# Substitutions in a minibinder against cytochrome c oxidase assembly factor 4 homolog

The target was cytochrome c oxidase assembly factor 4 homolog, from Pancrustacea.

Target sequence: MSADPHKRSRSAAGEDEDEEDPVEAMISKTGCLEKHYAVQFCMADNKDWRKCQIEVKDFQNCINEYHMNKNT

Starting binder sequence: SEERLIGKLRVRIERNKDGETATVTVTRGSEEVTFRDLAARIAERFIRRVAELAKKGSPASRISFRSLIALLATANPPKGEELAIEIIEELQ

A model of the two together, with the target as the first chain:
Amino acid sequence: MSADPHKRSRSAAGEDEDEEDPVEAMISKTGCLEKHYAVQFCMADNKDWRKCQIEVKDFQNCINEYHMNKNT
Amino acid sequence: SEERLIGKLRVRIERNKDGETATVTVTRGSEEVTFRDLAARIAERFIRRVAELAKKGSPASRISFRSLIALLATANPPKGEELAIEIIEELQ
């Protein structure tokens, strides 16, 4: 029997931290949220921004396209 | 070195000896990510702007740990500086 509430303790990466991330909400409106997440995942896996340049460039291009179309 | 608070996040920036790059550490509780050799001027501008907006009551104060890390990774010369700042500015 598992008497501990287990893994549910107030983990620092808990749901209440990123429940309403306004940056992610804003990026979602651009259509680039998946590419933003790709940067997040790469950084979590590598901890080295220089190993994530493909994901970074992909995200940057996506946002730049959004701004260009928005201003057209 | 400088230290800024952005909501629950702590960001420390220290220029390296070369004067052109910086080491940036983003901390949330026990979690920490260190960026080595970022372009110092750009990292400083971005972090100072986010912290400034957060002090003014912008939703930027609620930026998540993962989002700040991702935006900092994208805020590099020459194409990333303005883009990352523009995202934060639109949170008004």

Every structure and binding outcome here came from computation, and none was measured.

## Phenylalanine 35 to tyrosine

Changing the binder's phenylalanine 35 to tyrosine left computed binding essentially unchanged. On the fourth strand, Phe35 had rested against the target's Met43 and Trp49, whereas tyrosine kept only Met43. The starting design remained the template, the best design so far and the basis for the next variant.

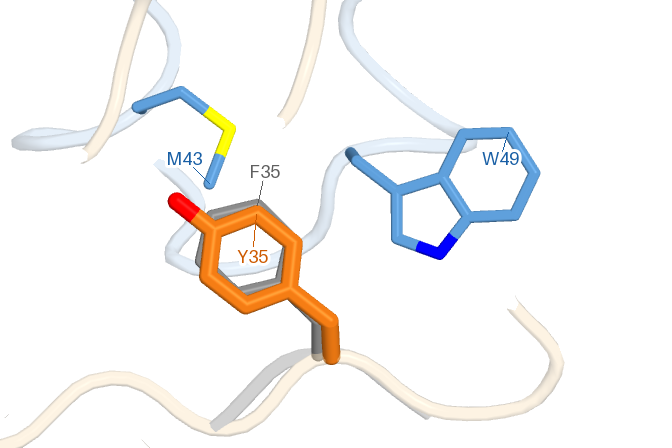
Phenylalanine 35 to tyrosine beside Met43 and Trp49, with the old side chain gray, the new one orange and target residues blue. Only one of the repeated predictions is pictured each time, with dashes for its possible hydrogen bonds; only those that persist from model to model count as bonds in the text.

## Isoleucine 87 to leucine

Isoleucine 87 to leucine, in the third helix, made little predicted difference and was not kept. Leucine still reached the target's Met26, Phe59 and Ile63, though not Ile27. This greasy patch apparently accepted either shape.

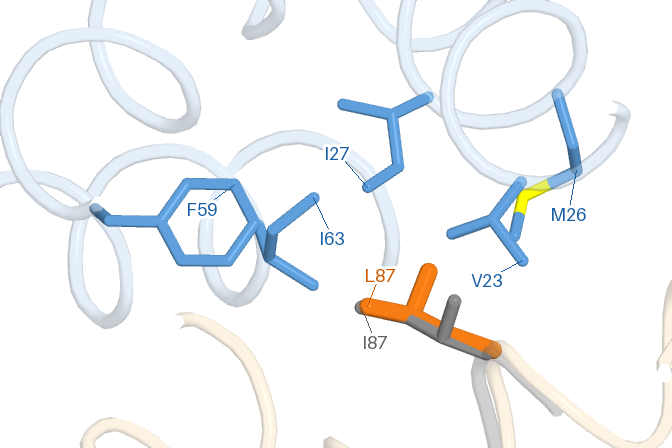
Isoleucine 87 to leucine among target Val23, Met26, Ile27, Phe59 and Ile63.

## Glutamate 86 to proline

With glutamate 86 to proline, computed binding held roughly level, and the template stood. The third helix lost its hydrogen bond to the target's His67, and neighboring Ile87 let go of target Phe59. Neither contact seemed essential.

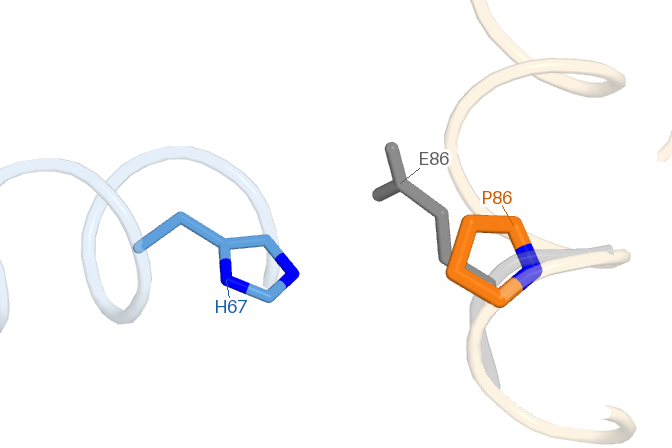
Glutamate 86 to proline near target His67.

## Leucine 38 to histidine

Leucine 38 to histidine brought a large predicted loss. From the first helix, leucine had leaned on the target's Trp49, and the variant could not be reliably placed on the target. Perhaps the polar ring fitted poorly there.

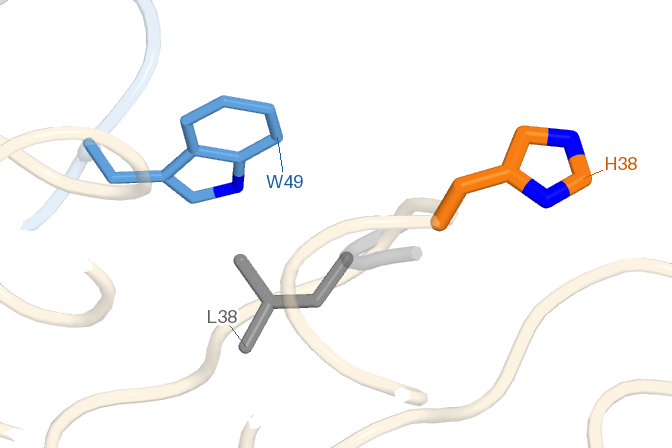
Leucine 38 to histidine near target Trp49, with the variant overlaid on the earlier pose.

## Arginine 66 to leucine and alanine 73 to isoleucine

Together, arginine 66 to leucine and alanine 73 to isoleucine were predicted to destabilize the complex severely. In the second helix, Arg66 had lain against the target's Gln40, and Ala73 against its Met43. No dependable arrangement emerged, and neither substitution could be blamed individually.

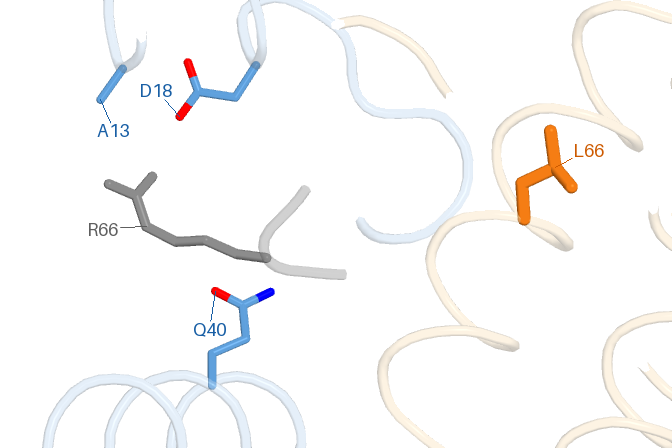
Arginine 66 to leucine near target Ala13, Asp18 and Gln40, with the variant overlaid on the earlier pose.

## Aspartate 37 to isoleucine

Aspartate 37 to isoleucine sent computed binding sharply down. This loop residue had formed a salt bridge with the target's Arg50, which uncharged isoleucine could not replace. The binder shifted, losing the backbone hydrogen bond from its Arg36 to target Trp49 and the contact of its Leu91 with target Val23. The damage may have reflected that wider rearrangement.

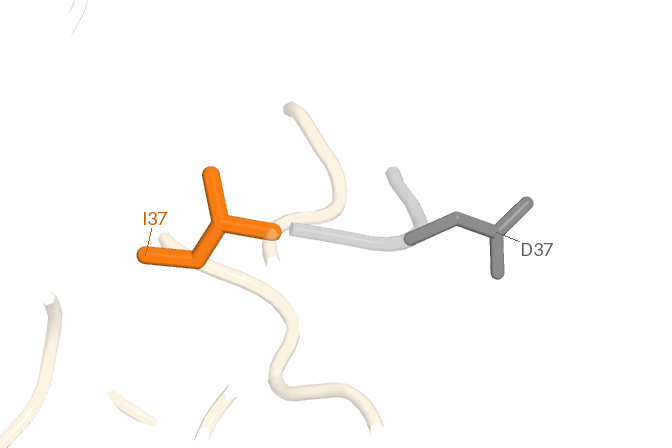
Aspartate 37 to isoleucine, with the old binder overlaid on the new pose.

## Leucine 83 to glutamine

Leucine 83 to glutamine produced a predicted gain. Like leucine, glutamine lay against the target's Gln60 and Ile63 from the third helix, but its amide added a hydrogen bond to the Gln60 backbone. That blend of packing and polarity probably suited this partly polar surface. The variant became the template.

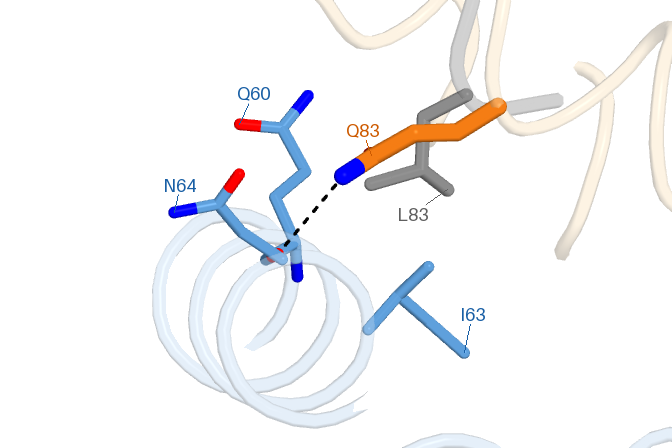
Leucine 83 to glutamine beside target Gln60, Ile63 and Asn64.

## Serine 64 to leucine

Serine 64 to leucine was predicted to diminish binding greatly. Sitting in the loop before the second helix, serine had nestled against the target's Asp21 and hydrogen-bonded to it. The variant found no convincing placement, plausibly because leucine brought bulk and no hydroxyl to that carboxylate.

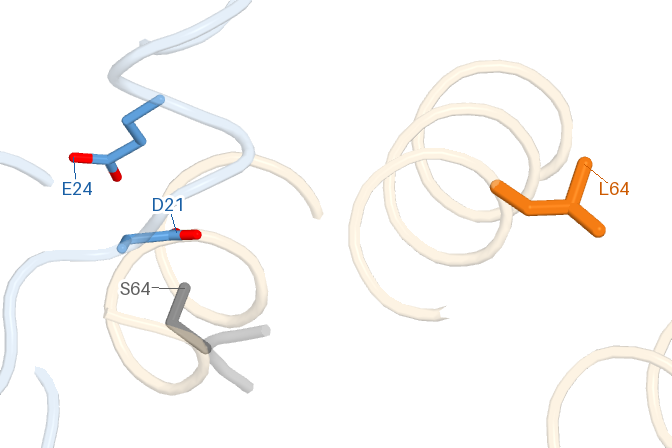
Serine 64 to leucine near target Asp21 and Glu24, with the variant overlaid on the earlier pose.

## Phenylalanine 35 to tyrosine, with Gln83 present

On the updated template, phenylalanine 35 to tyrosine gave a predicted loss. Tyrosine again kept the target's Met43 and gave up Trp49, this time also touching Lys47. Since Trp49 was lost both times, the contacts did not readily explain the different outcomes.

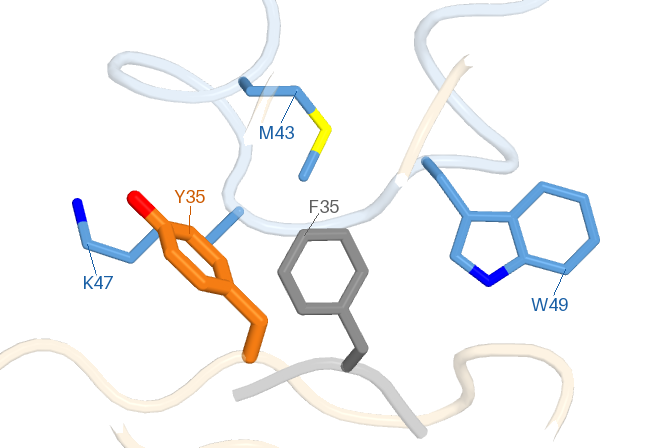
Phenylalanine 35 to tyrosine beside target Met43, Lys47 and Trp49.

## Arginine 28 to methionine and alanine 73 to histidine

Combining arginine 28 to methionine with alanine 73 to histidine drove computed binding far down. On the third strand, Arg28 had only grazed the target's Glu15 and Asp16, and methionine made no lasting contact. Histidine kept target Met43, added Trp49 and Val56, and hydrogen-bonded to the Trp49 backbone, while the binder's Ala70 lost target Gln40. Crowding or the removed charge could have outweighed the new contacts.

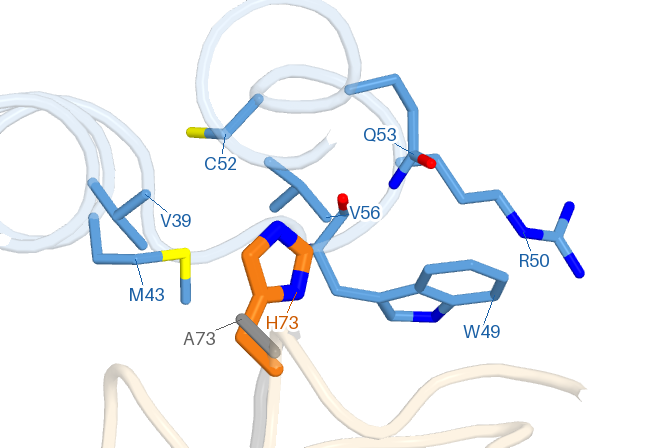
Alanine 73 to histidine among target residues including Met43, Trp49 and Val56.

## Serine 64 to lysine and arginine 66 to tyrosine

Serine 64 to lysine, paired with arginine 66 to tyrosine, caused a steep predicted loss. In the template, Ser64 bonded to the target's Asp21, while Arg66 touched its Gln40 and Ala12 and hydrogen-bonded to the Ala12 backbone. The variant had no trustworthy pose. Lysine's charge, attractive in principle to aspartate, did not rescue the pair.

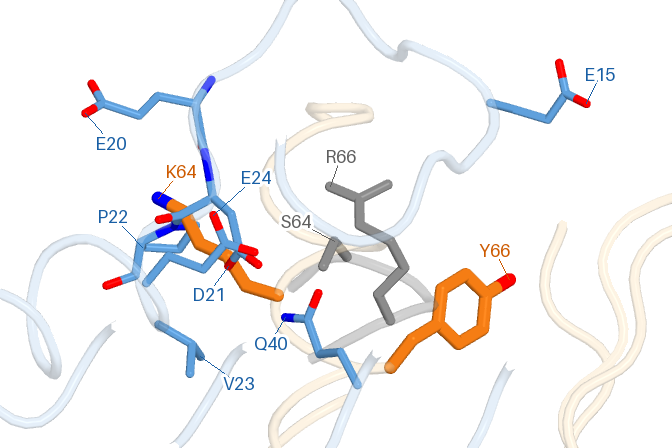
Serine 64 to lysine and arginine 66 to tyrosine near target Asp21, Glu24 and Gln40, with the variant overlaid on the earlier pose.

## Threonine 34 to tryptophan

Threonine 34 to tryptophan was predicted to destabilize the complex markedly. Both residues merely brushed the target's Lys47. However, the binder's Phe35 and Arg36 lost their hold on target Trp49, although its Asp37 gained a backbone hydrogen bond there. The large ring may have disturbed how the fourth strand sat.

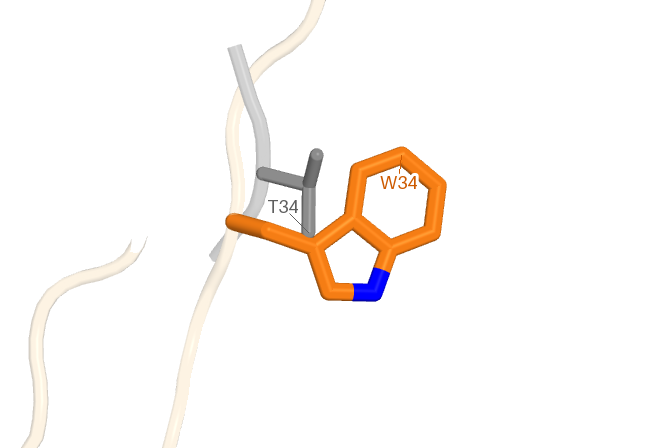
Threonine 34 to tryptophan in close-up.

## Leucine 38 to glutamate and proline 77 to phenylalanine

Leucine 38 to glutamate and proline 77 to phenylalanine were together predicted to boost binding. Glutamate abandoned leucine's contact with the target's Trp49. In the loop after the second helix, where proline had made no lasting contact, phenylalanine settled against target Trp49, Gln53 and Val56.

The binder's Ala73 also reached target Trp49, its Thr74 reached Val56, and its Pro78 backbone bonded to Gln60. Meanwhile, binder Arg36 lost its bond to target Trp49, Asp37 its salt bridge, and Leu71 its contact with Val23. The new aromatic packing plausibly compensated, though neither substitution was tested alone. Both entered the template.

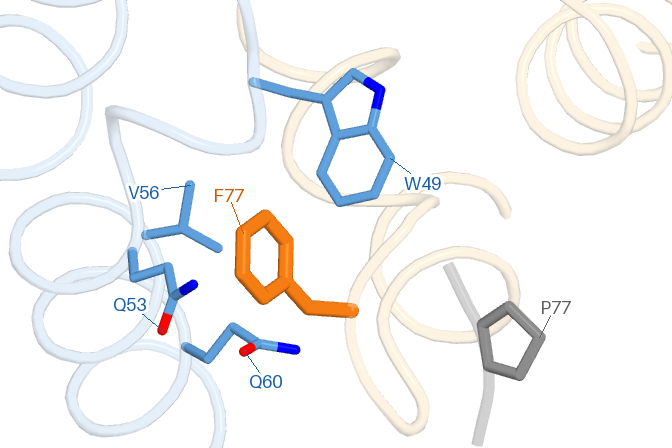
Proline 77 to phenylalanine beside target Trp49, Gln53, Val56 and Gln60, with the old binder overlaid on the new pose.

## Serine 67 to phenylalanine and alanine 73 to valine

Computed binding after serine 67 to phenylalanine and alanine 73 to valine fell heavily. From the second helix, serine had hydrogen-bonded to the target's Asp21, His36 and Gln40. Phenylalanine spread across target residues including Glu24, Ile27 and Tyr37 but made none of those bonds, and the binder's Ala70 traded target Gln40 for His36. Valine kept alanine's partners. Lost polar bonding was a likely contributor, but was not isolated.

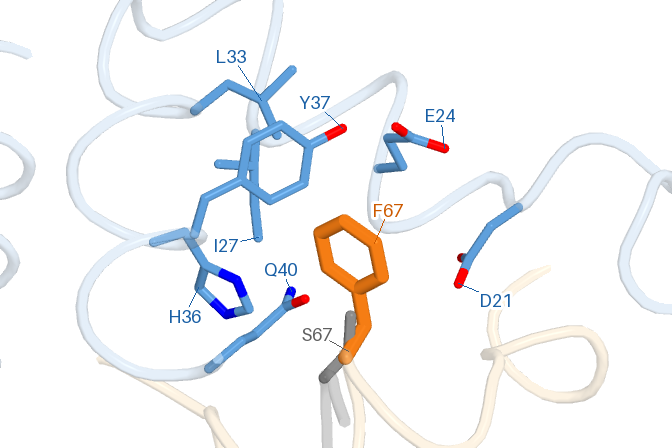
Serine 67 to phenylalanine among target residues including Asp21, His36 and Gln40.

## Valine 33 to isoleucine and alanine 73 to isoleucine

Valine 33 to isoleucine with alanine 73 to isoleucine yielded a large predicted loss. On the fourth strand, Ile33 met the target's Met43 more firmly than valine had, and Ile73 retained Met43 and Trp49. Yet the binder's Phe35, Ser67 and Ile69 lost target Trp49, Gln40 and Met43, respectively. The added bulk may have wedged the surfaces apart.

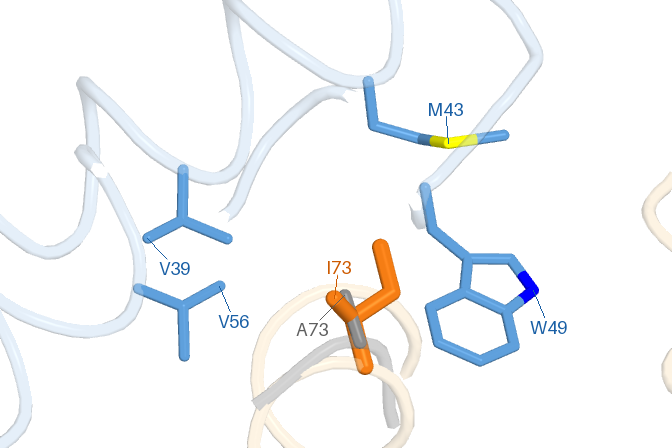
Alanine 73 to isoleucine among target Val39, Met43, Trp49 and Val56.

## Glutamate 90 to methionine

Glutamate 90 to methionine barely moved computed binding and was not adopted. Methionine preserved the third helix's packing against the target's Met26 but dropped a salt bridge to its Lys70, suggesting that this charge pair was dispensable.

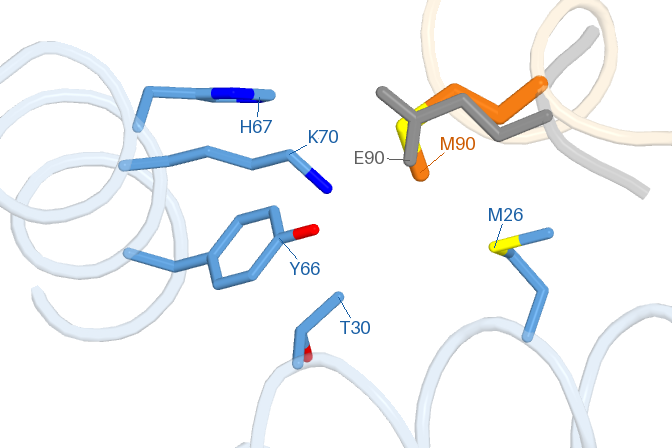
Glutamate 90 to methionine near target residues including Met26 and Lys70.

## What the predictions favored

The best design carried leucine 38 to glutamate, proline 77 to phenylalanine and leucine 83 to glutamine. Its modelled interface was confident, and its predicted binding far exceeded that of the starting design.

Final binder sequence: SEERLIGKLRVRIERNKDGETATVTVTRGSEEVTFRDEAARIAERFIRRVAELAKKGSPASRISFRSLIALLATANFPKGEEQAIEIIEELQ

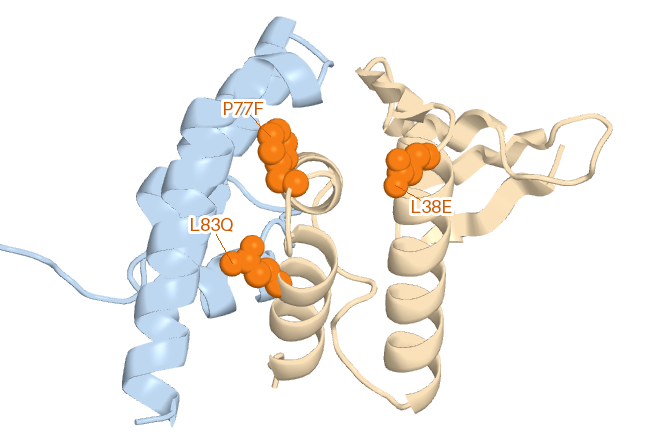
The final complex, with the target pale blue, the binder pale orange and the substituted side chains as orange spheres.

The predictions favored nonpolar packing around the target's Met43 and Trp49, supplied by the binder's Phe35, Ile69, Ala73 and Phe77, the last introduced alongside Glu38. Binder Ile87 and Leu91 covered another hydrophobic stretch, spanning target Val23, Met26, Ile27 and Phe59, and leucine served about equally at 87.

Polar parts of the target appeared to want hydrogen-bonding partners: small serines at binder positions 64 and 67 near target Asp21, and glutamine at 83, which finally bonded to target Gln60 and Asn64. Charge at binder position 86 or 90 seemed optional.

The predictions argued against tryptophan at binder position 34, tyrosine at 35, isoleucine at 37, histidine at 38 and leucine at 64. Every variant that replaced Arg66, Ser67 or Ala73 also suffered a large predicted loss, although always with another substitution present. Broader contact from a bigger side chain was no guarantee of better computed binding.